# Fitting a nanobody to a Taylorbacteria nucleotidyltransferase domain

The surface this nanobody covers is a patch of helix, with a protruding phenylalanine near its middle and strands and loops along its edge. It belongs to a polymerase beta nucleotidyltransferase domain-containing protein from Candidatus Taylorbacteria, and the sequence here may be just one domain of that protein. Every structure and every effect on binding below is computed, not measured.

Target sequence: MEIEEVKKEVVKILKDELPRGYAAFFFGSRVTGTASERADLDVGIEQDNGKVIPFEIMSKIKGGIESLPTLFTIDVVDFSTLSDDFKKVAKQTIETIICV

Starting nanobody: QVQLVESGGGLVQAGGSLRLSCAASGSIFANNDLGWYRQAPGKQRELVAAIDDGHVTAYADSVKGRFTISRDNAKNTVYLQMNSLKPGDTAVYYCNLYQFINGYSYDYWGQGTQVTVSS

Predicted starting complex, target first:
């Protein structure tokens, strides 16, 4: 699969699994324009309330992504577990998938 | 009970390269970030680059394309490869370990290593 097809499948999984009150976005080198053709696809997820994402939700998302027929590495990150500085820098440029 | 031991700083001419290393030891758990901060005289300490235990990275805009962070999880060691150095990169560089444990955040800091870039 090419990267754009992979992104579309990731978006579908996120929209199917995430309840209301969740945001999701792409971040990292593929958004900032510094990515190689083989760079990781970085996905950030967070709740409105800033709490850790329930394990059941993350498990379903990661399971769906792992089942995709792709060689790209897809990282799924719960932003509530990152330091404030890490979040600030990572969010300087994002591609929004889900608001709220 | 975490110790951070930094190395690799020094004096280098503009356009040169340096590699910083930081070995973390002690009570290190899953869901941790290793990172490099820097502080120049008269400025606030700023995050330069960070890497989580899953190799997800973040870089300050001022160093993108020139600096590369990497880590060895078996040794709990983080590296910062600094290429195309500029006088504006002159600062004390600090290693940081951030851990998120049972809802609590813990930060640990190294002693700092001086990087000086001459024109």

Residues are numbered sequentially along each chain, without an antibody numbering scheme. At the start, the binder's D33, A50 and A58 gather around the target's F86. Framework residues Y37 and L47 meet the target's D85, while Y98 and F100 in CDR3 cover the target's T81 to S83. Each round alters the best design so far and is compared with it.

## CDR1 and CDR2 around the target's F86

Round 1 makes the change D33I in CDR1, where the aspartate rests against the target's F86. The predicted effect on the binder's hold is a much looser one. The variant has no reliable placement on the target, so there are no new contacts to read. Isoleucine might seem a natural partner for a phenyl ring, but its branched, nonpolar shape may fit poorly here. The change is dropped.

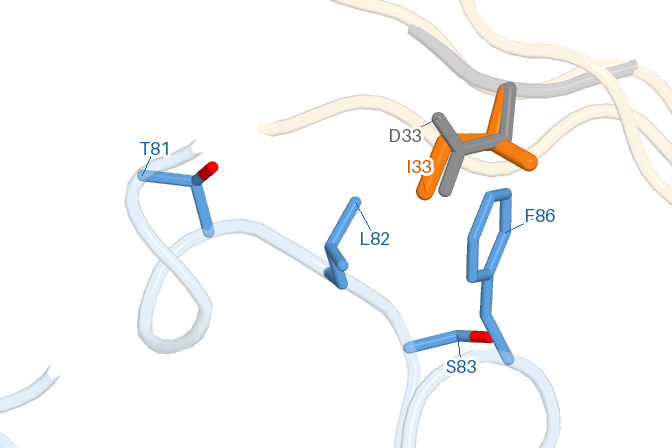
D33I, laid onto the earlier design's pose near target T81, L82, S83 and F86, with the old side chain gray, the new one orange and target residues blue. Throughout, dashed lines are the polar contacts of just the one model drawn; the text goes by what most predictions agree on, which may be fewer bonds.

Round 2 tries A50H/V56F in CDR2. A50 touches the target's F86, and V56 lies against its F27, D75 and V77. As a result of the pair, a great deal of predicted affinity is lost. Again the binder finds no convincing position. Two rings replacing small side chains could crowd the interface, though the blame cannot be divided between them. Neither is kept.

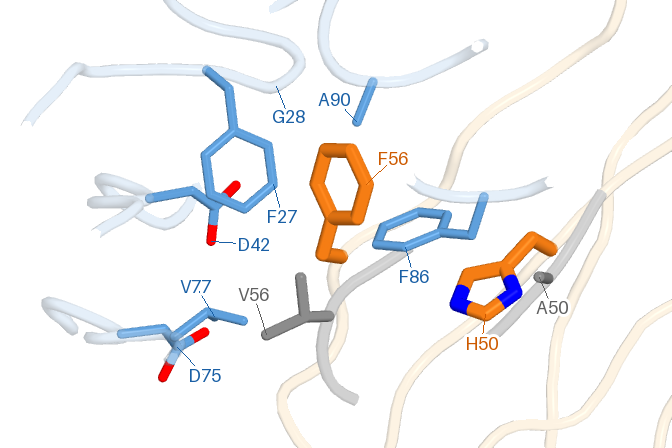
A50H/V56F, with target residues including F27, D75, V77 and F86.

Round 3 combines D33N/V56Y, replacing the aspartate next to the target's F86 and the valine on its F27, D75 and V77. What this produces is weaker predicted binding. N33 hydrogen-bonds to the backbone of target T81 and S83 and touches L82 and F86, while Y56 reaches F27, D42, V77, F86 and A90. The binder's N31 picks up the target's T81 as F100 lets go of it. The extra contacts may come at the price of a shifted fit, and the starting design stays.

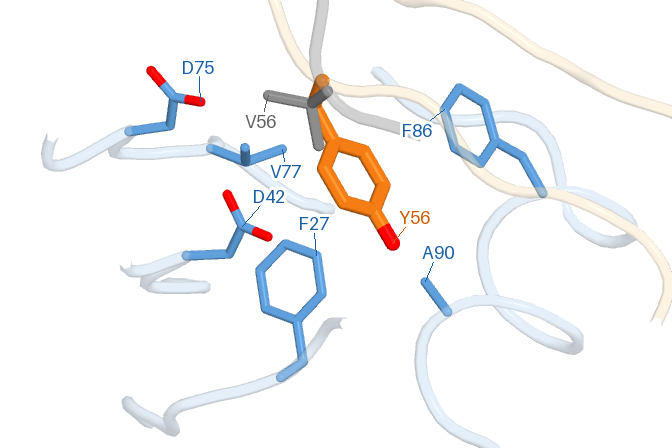
V56Y, with target F27, D42, D75, V77, F86 and A90.

## CDR2 and the rim of the interface

Round 4 is D53S, at a CDR2 position with no lasting contact with the target. With the serine in place, the binder is predicted to bind better. S53 makes no steady contact either, so contacts do not explain the gain. Removing a negative charge could help near a surface that carries the target's D42 and D75, but that is a guess. D53S is carried forward.

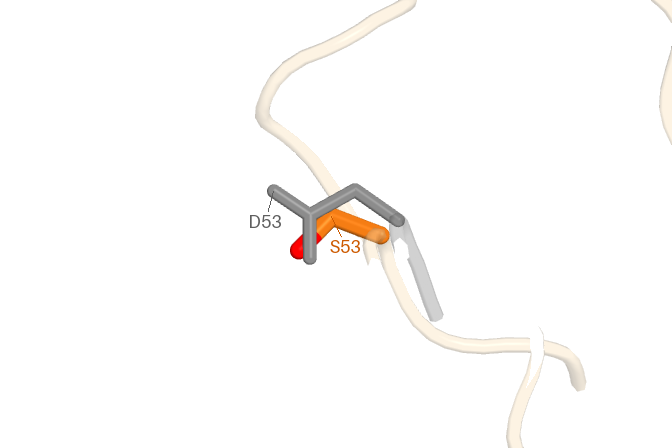
D53S, with no target residue close enough to be drawn.

Round 5 brings A50I/Y59T. The alanine sits against the target's F86, and the tyrosine only grazes its V89 and Q92. The modelled hold on the target becomes far looser, and no dependable arrangement of the complex emerges. As in round 2, position 50 has grown, which suggests limited room beside F86, although losing Y59 may matter too. Both changes are set aside.

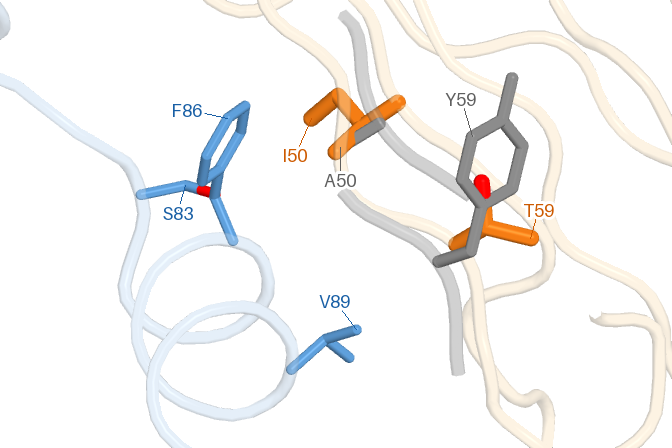
A50I/Y59T, with target S83, F86 and V89.

Round 6 pairs I28N in CDR1 with Y104E in CDR3. Neither original residue is in steady touch with the target. As a result of these changes, predicted affinity is gained. The new polar side chains also stay clear of the target, and the only contact difference is that the binder's D61 leaves the target's Q92. The contacts give no explanation, and neither change can claim the credit alone. Both join D53S in the best design so far.

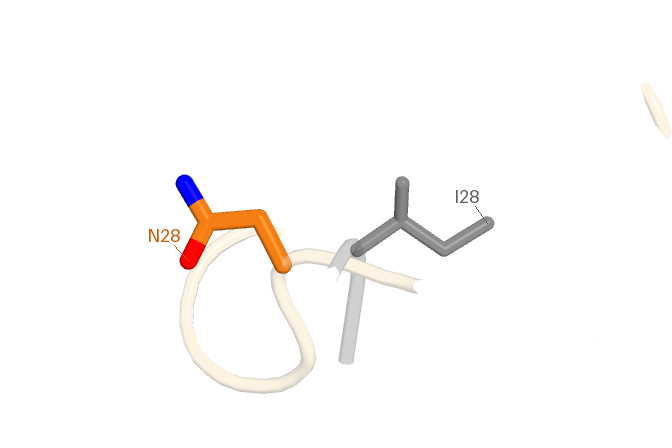
I28N, with no target residue near enough to show.

Round 7 makes D52T/A58V in CDR2. At this stage the binder's D52 touches the target's F86, and A58 touches F86 and A90. The pair produces tighter computed binding. T52 stays on F86, while V58 keeps the alanine's partners and adds the target's V89. Over in CDR3, Y98 now hydrogen-bonds to the backbone of target T81 and L82.

A plausible reading is that threonine removes a charge from beside a nonpolar ring while valine fills a little more space along the helix. Their separate shares are unknown, and both are carried forward.

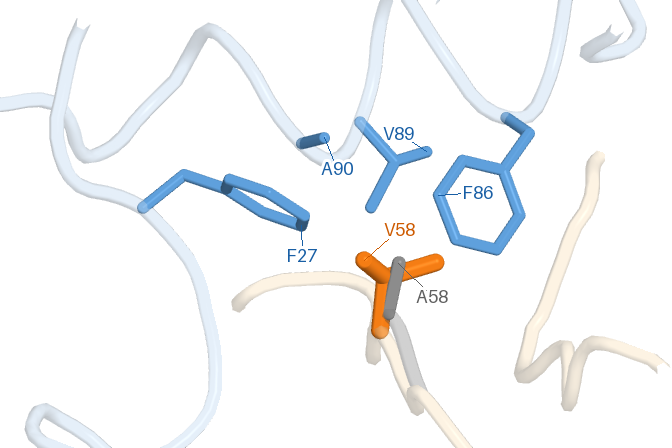
A58V, with target F27, F86, V89 and A90.

## CDR3 on the target's T81 to S83, and CDR2 on the helix

Round 8 tests Y98R. The tyrosine lies against the target's L82 and S83 and hydrogen-bonds to the backbone of T81 and L82. With arginine in place, the binder is expected to bind worse. R98 keeps the side-on contacts and the bond to T81 but loses the bond to L82. A flexible, charged chain probably cannot reproduce the way a rigid ring presents its hydroxyl to this backbone. Y98 stays.

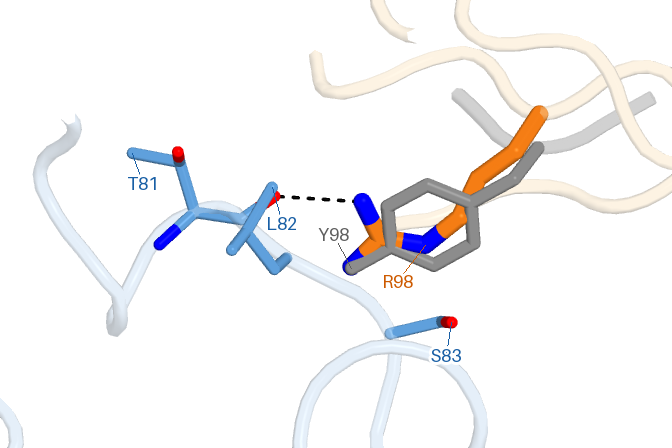
Y98R, with target T81, L82 and S83.

Round 9 changes a single residue, A50Y, where the alanine's methyl group meets the target's F86. The predicted hold is looser. Y50 still touches F86 but gains no other partner for all its bulk. This isolates a cost of enlarging position 50 and agrees with rounds 2 and 5, although tyrosine at least leaves a recognizable complex. The alanine is retained.

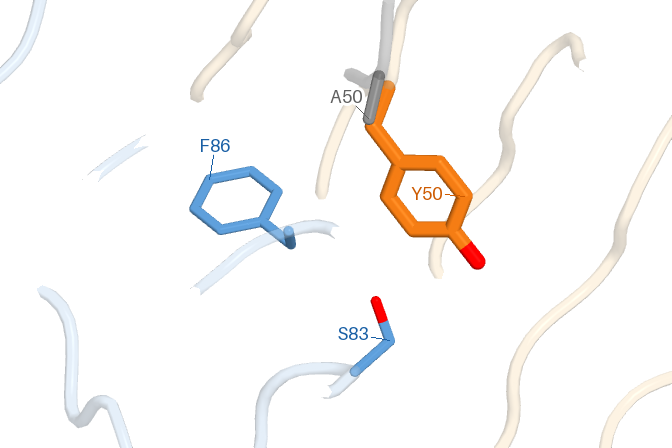
A50Y, with target S83 and F86.

Round 10 tries V58P/F100L. V58 covers the target's F86, V89 and A90, and F100 covers the target's V52 and T81. Predicted affinity falls sharply as a result. P58 no longer reaches V89, L100 no longer reaches V52, and Y98 loses its hydrogen bonds to the target backbone. Each replacement covers less surface, and proline, with no backbone NH, may also disturb the binder's strand. The pair is discarded.

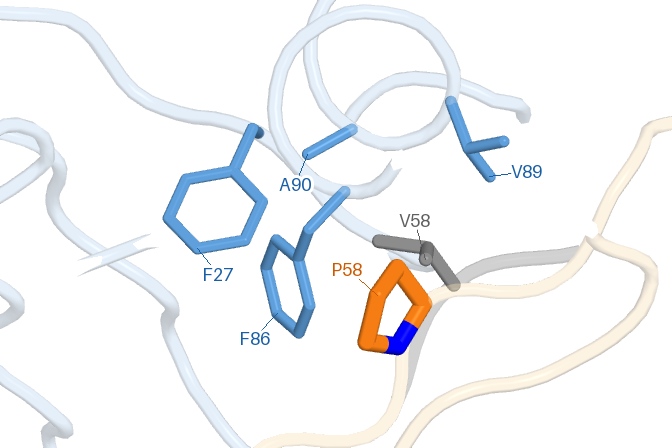
V58P, with target F27, F86, V89 and A90.

Round 11 is Y59G/Y98L. Y59 only brushes the target's V89, while Y98 bonds to the backbone of T81 and L82 and leans on L82 and S83. This produces much weaker modelled binding. G59 still skims V89, but L98 has no hydrogen-bonding side chain and keeps only a faint touch on S83. F100 also comes away from the target's V52 and T81.

Meanwhile, the binder's D61 and K64 form hydrogen bonds with the target's Q92 and T32, respectively. The binder seems to tip toward its framework as CDR3 loses its grip, though the glycine may contribute. Neither change survives.

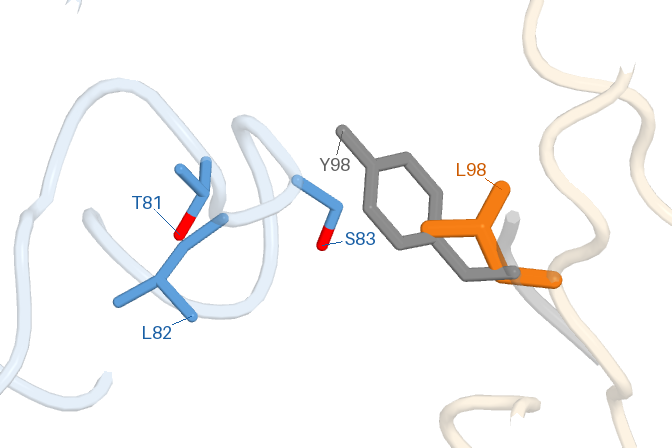
Y98L, with target T81, L82 and S83.

## The CDR2 face and the loop tips

Round 12 introduces T52L/Y59W. The threonine touches the target's F86, and the tyrosine is in marginal contact with V89. With these in place, the binder is predicted to bind far worse. L52 reaches the target's L82 as well as F86, and W59 just skims V89 and Q92. F86 now meets the binder's D33, Y37 and L47 and parts from V58, while Y98 loses its backbone bonds. The longer leucine may be pushing F86 into a different seat. The pair is not kept.

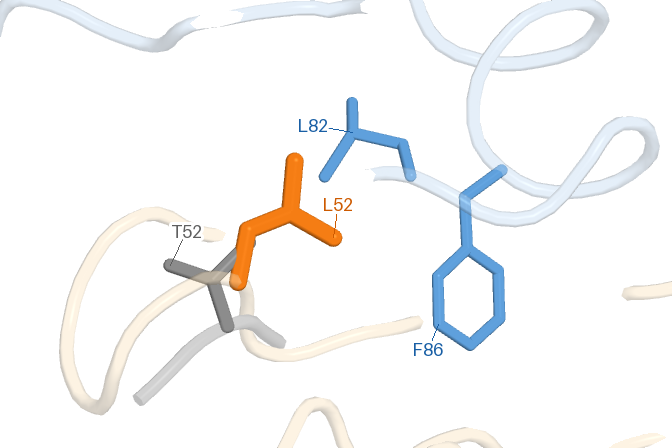
T52L, with target L82 and F86.

Round 13 makes H55G, at a CDR2 residue that has no regular partner on the target. The predicted hold is neither tighter nor looser. Glycine makes no steady contact either, which suggests that this side chain contributes little to the interface. With no clear gain, H55 remains.

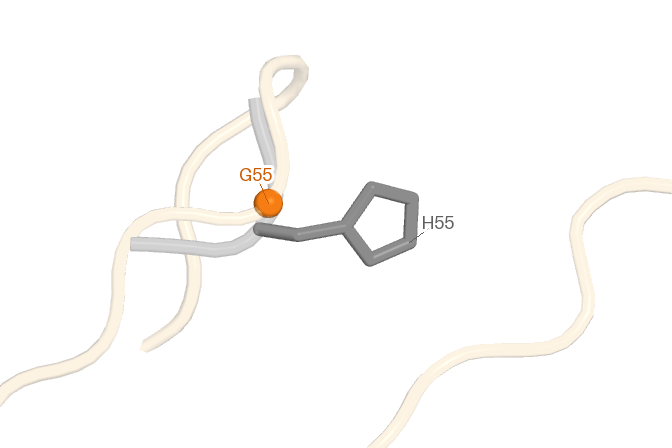
H55G, with no target residue within drawing range.

Round 14 is A50G, removing the methyl group that touches the target's F86. Computed affinity is neither clearly gained nor lost. G50 hardly reaches F86, but the binder's L47 now meets the ring. K64 also touches the target's T32, and Y98 gives up its bond to T81. Position 50 appears to tolerate shrinking better than growing, perhaps because a neighbor can cover the gap. A50 stays.

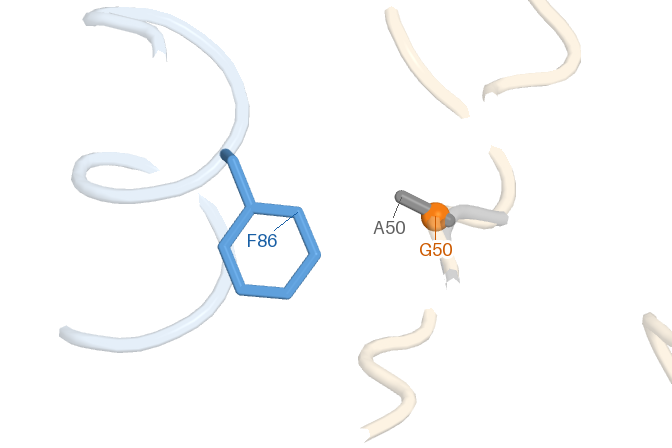
A50G, with target F86.

Round 15 tries N102D/E104V in CDR3, where neither residue holds a steady contact with the target. The pair leaves predicted binding essentially unaltered. The replacements stay off the target too. Since position 104 can lose its charge here without evident cost, glutamate itself may not be what helped in round 6, though D102 could be compensating. The best design so far is unchanged.

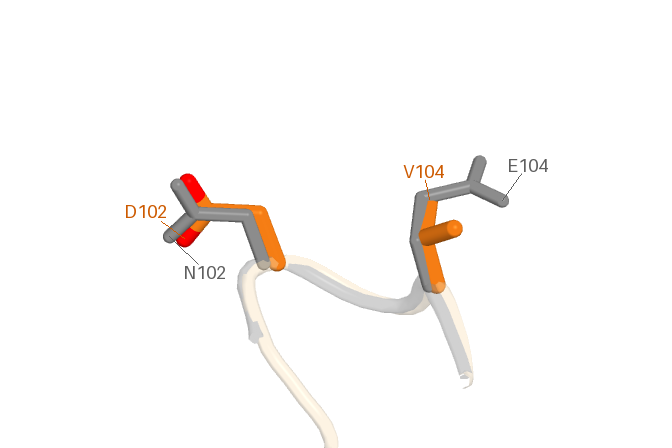
N102D/E104V, with no target residue close enough to appear.

Round 16 combines T52L/Y98S. T52 rests on the target's F86, and Y98 contacts L82 and S83 while bonding to the backbone of T81 and L82. With both replaced, the binder is expected to bind much worse. S98 seems too short to reach that backbone and only grazes S83. L52 touches L82 and F86, and F86 again leaves the binder's V58 for D33, Y37 and L47. The repeat of round 12 points to leucine as the cause of that rearrangement, but either change could account for the loss. Both are dropped.

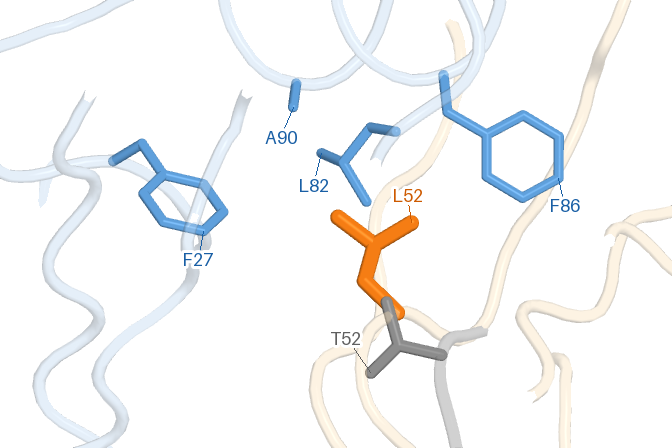
T52L, with target F27, L82, F86 and A90.

Round 17 makes T52Y/T57P in CDR2. T52 touches the target's F86, whereas T57 has no stable contact. The modelled hold is far looser. Y52 spreads across the target's F27, L82 and F86, and P57 remains out of contact. The binder's V56 picks up the target's D42, and Y98 loses its bond to L82. Bulk at position 52 may again be unsettling the fit, or proline may distort CDR2. Neither is adopted.

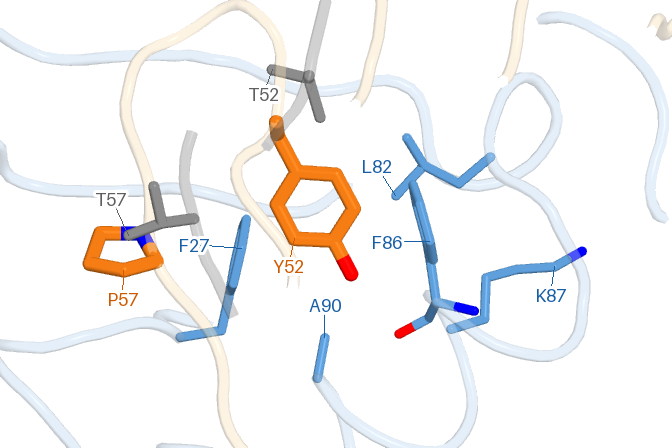
T52Y/T57P, with target F27, L82, F86, K87 and A90.

## The whole interface

The overall best is the design from round 7, carrying I28N/D52T/D53S/A58V/Y104E. It is predicted to bind far better than the starting nanobody, and its interface is modelled with confidence.

Final nanobody: QVQLVESGGGLVQAGGSLRLSCAASGSNFANNDLGWYRQAPGKQRELVAAITSGHVTVYADSVKGRFTISRDNAKNTVYLQMNSLKPGDTAVYYCNLYQFINGESYDYWGQGTQVTVSS

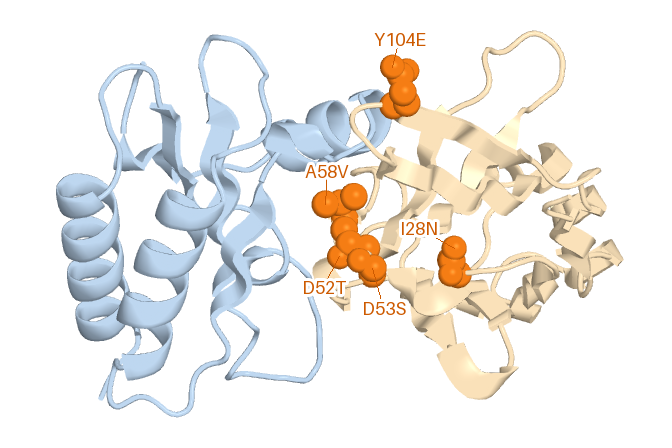
The whole final complex, with the target pale blue, the binder pale orange and the side chains that differ from the start as orange spheres.

The predictions favor compact side chains around the target's F86: alanine or glycine at binder position 50, threonine at 52, and valine at 58, which also reaches V89 and A90. The binder's V56 covers the target's F27 and D75. In the framework, Y37 hydrogen-bonds to the target's D85 and L47 lies against D85 and V89, though neither was varied.

In CDR3, the predictions favor aromatic residues: tyrosine at 98 to bond with the backbone of target T81 and L82, and phenylalanine at 100 to span the target's V52 and T81. Away from the contacts, they favor S53 and the N28/E104 pair, for reasons that remain unclear.

The clearest things to avoid, by these predictions, are bulk at position 50, isoleucine at 33 and replacing Y98. Larger residues at 52 or 56, proline at 57 or 58, leucine at 100 and substitutions of Y59 also fare badly, though each was tried only alongside another change. Several of those variants add contacts and are still predicted to bind less well, so a close fit around F86 appears to count for more than extra reach.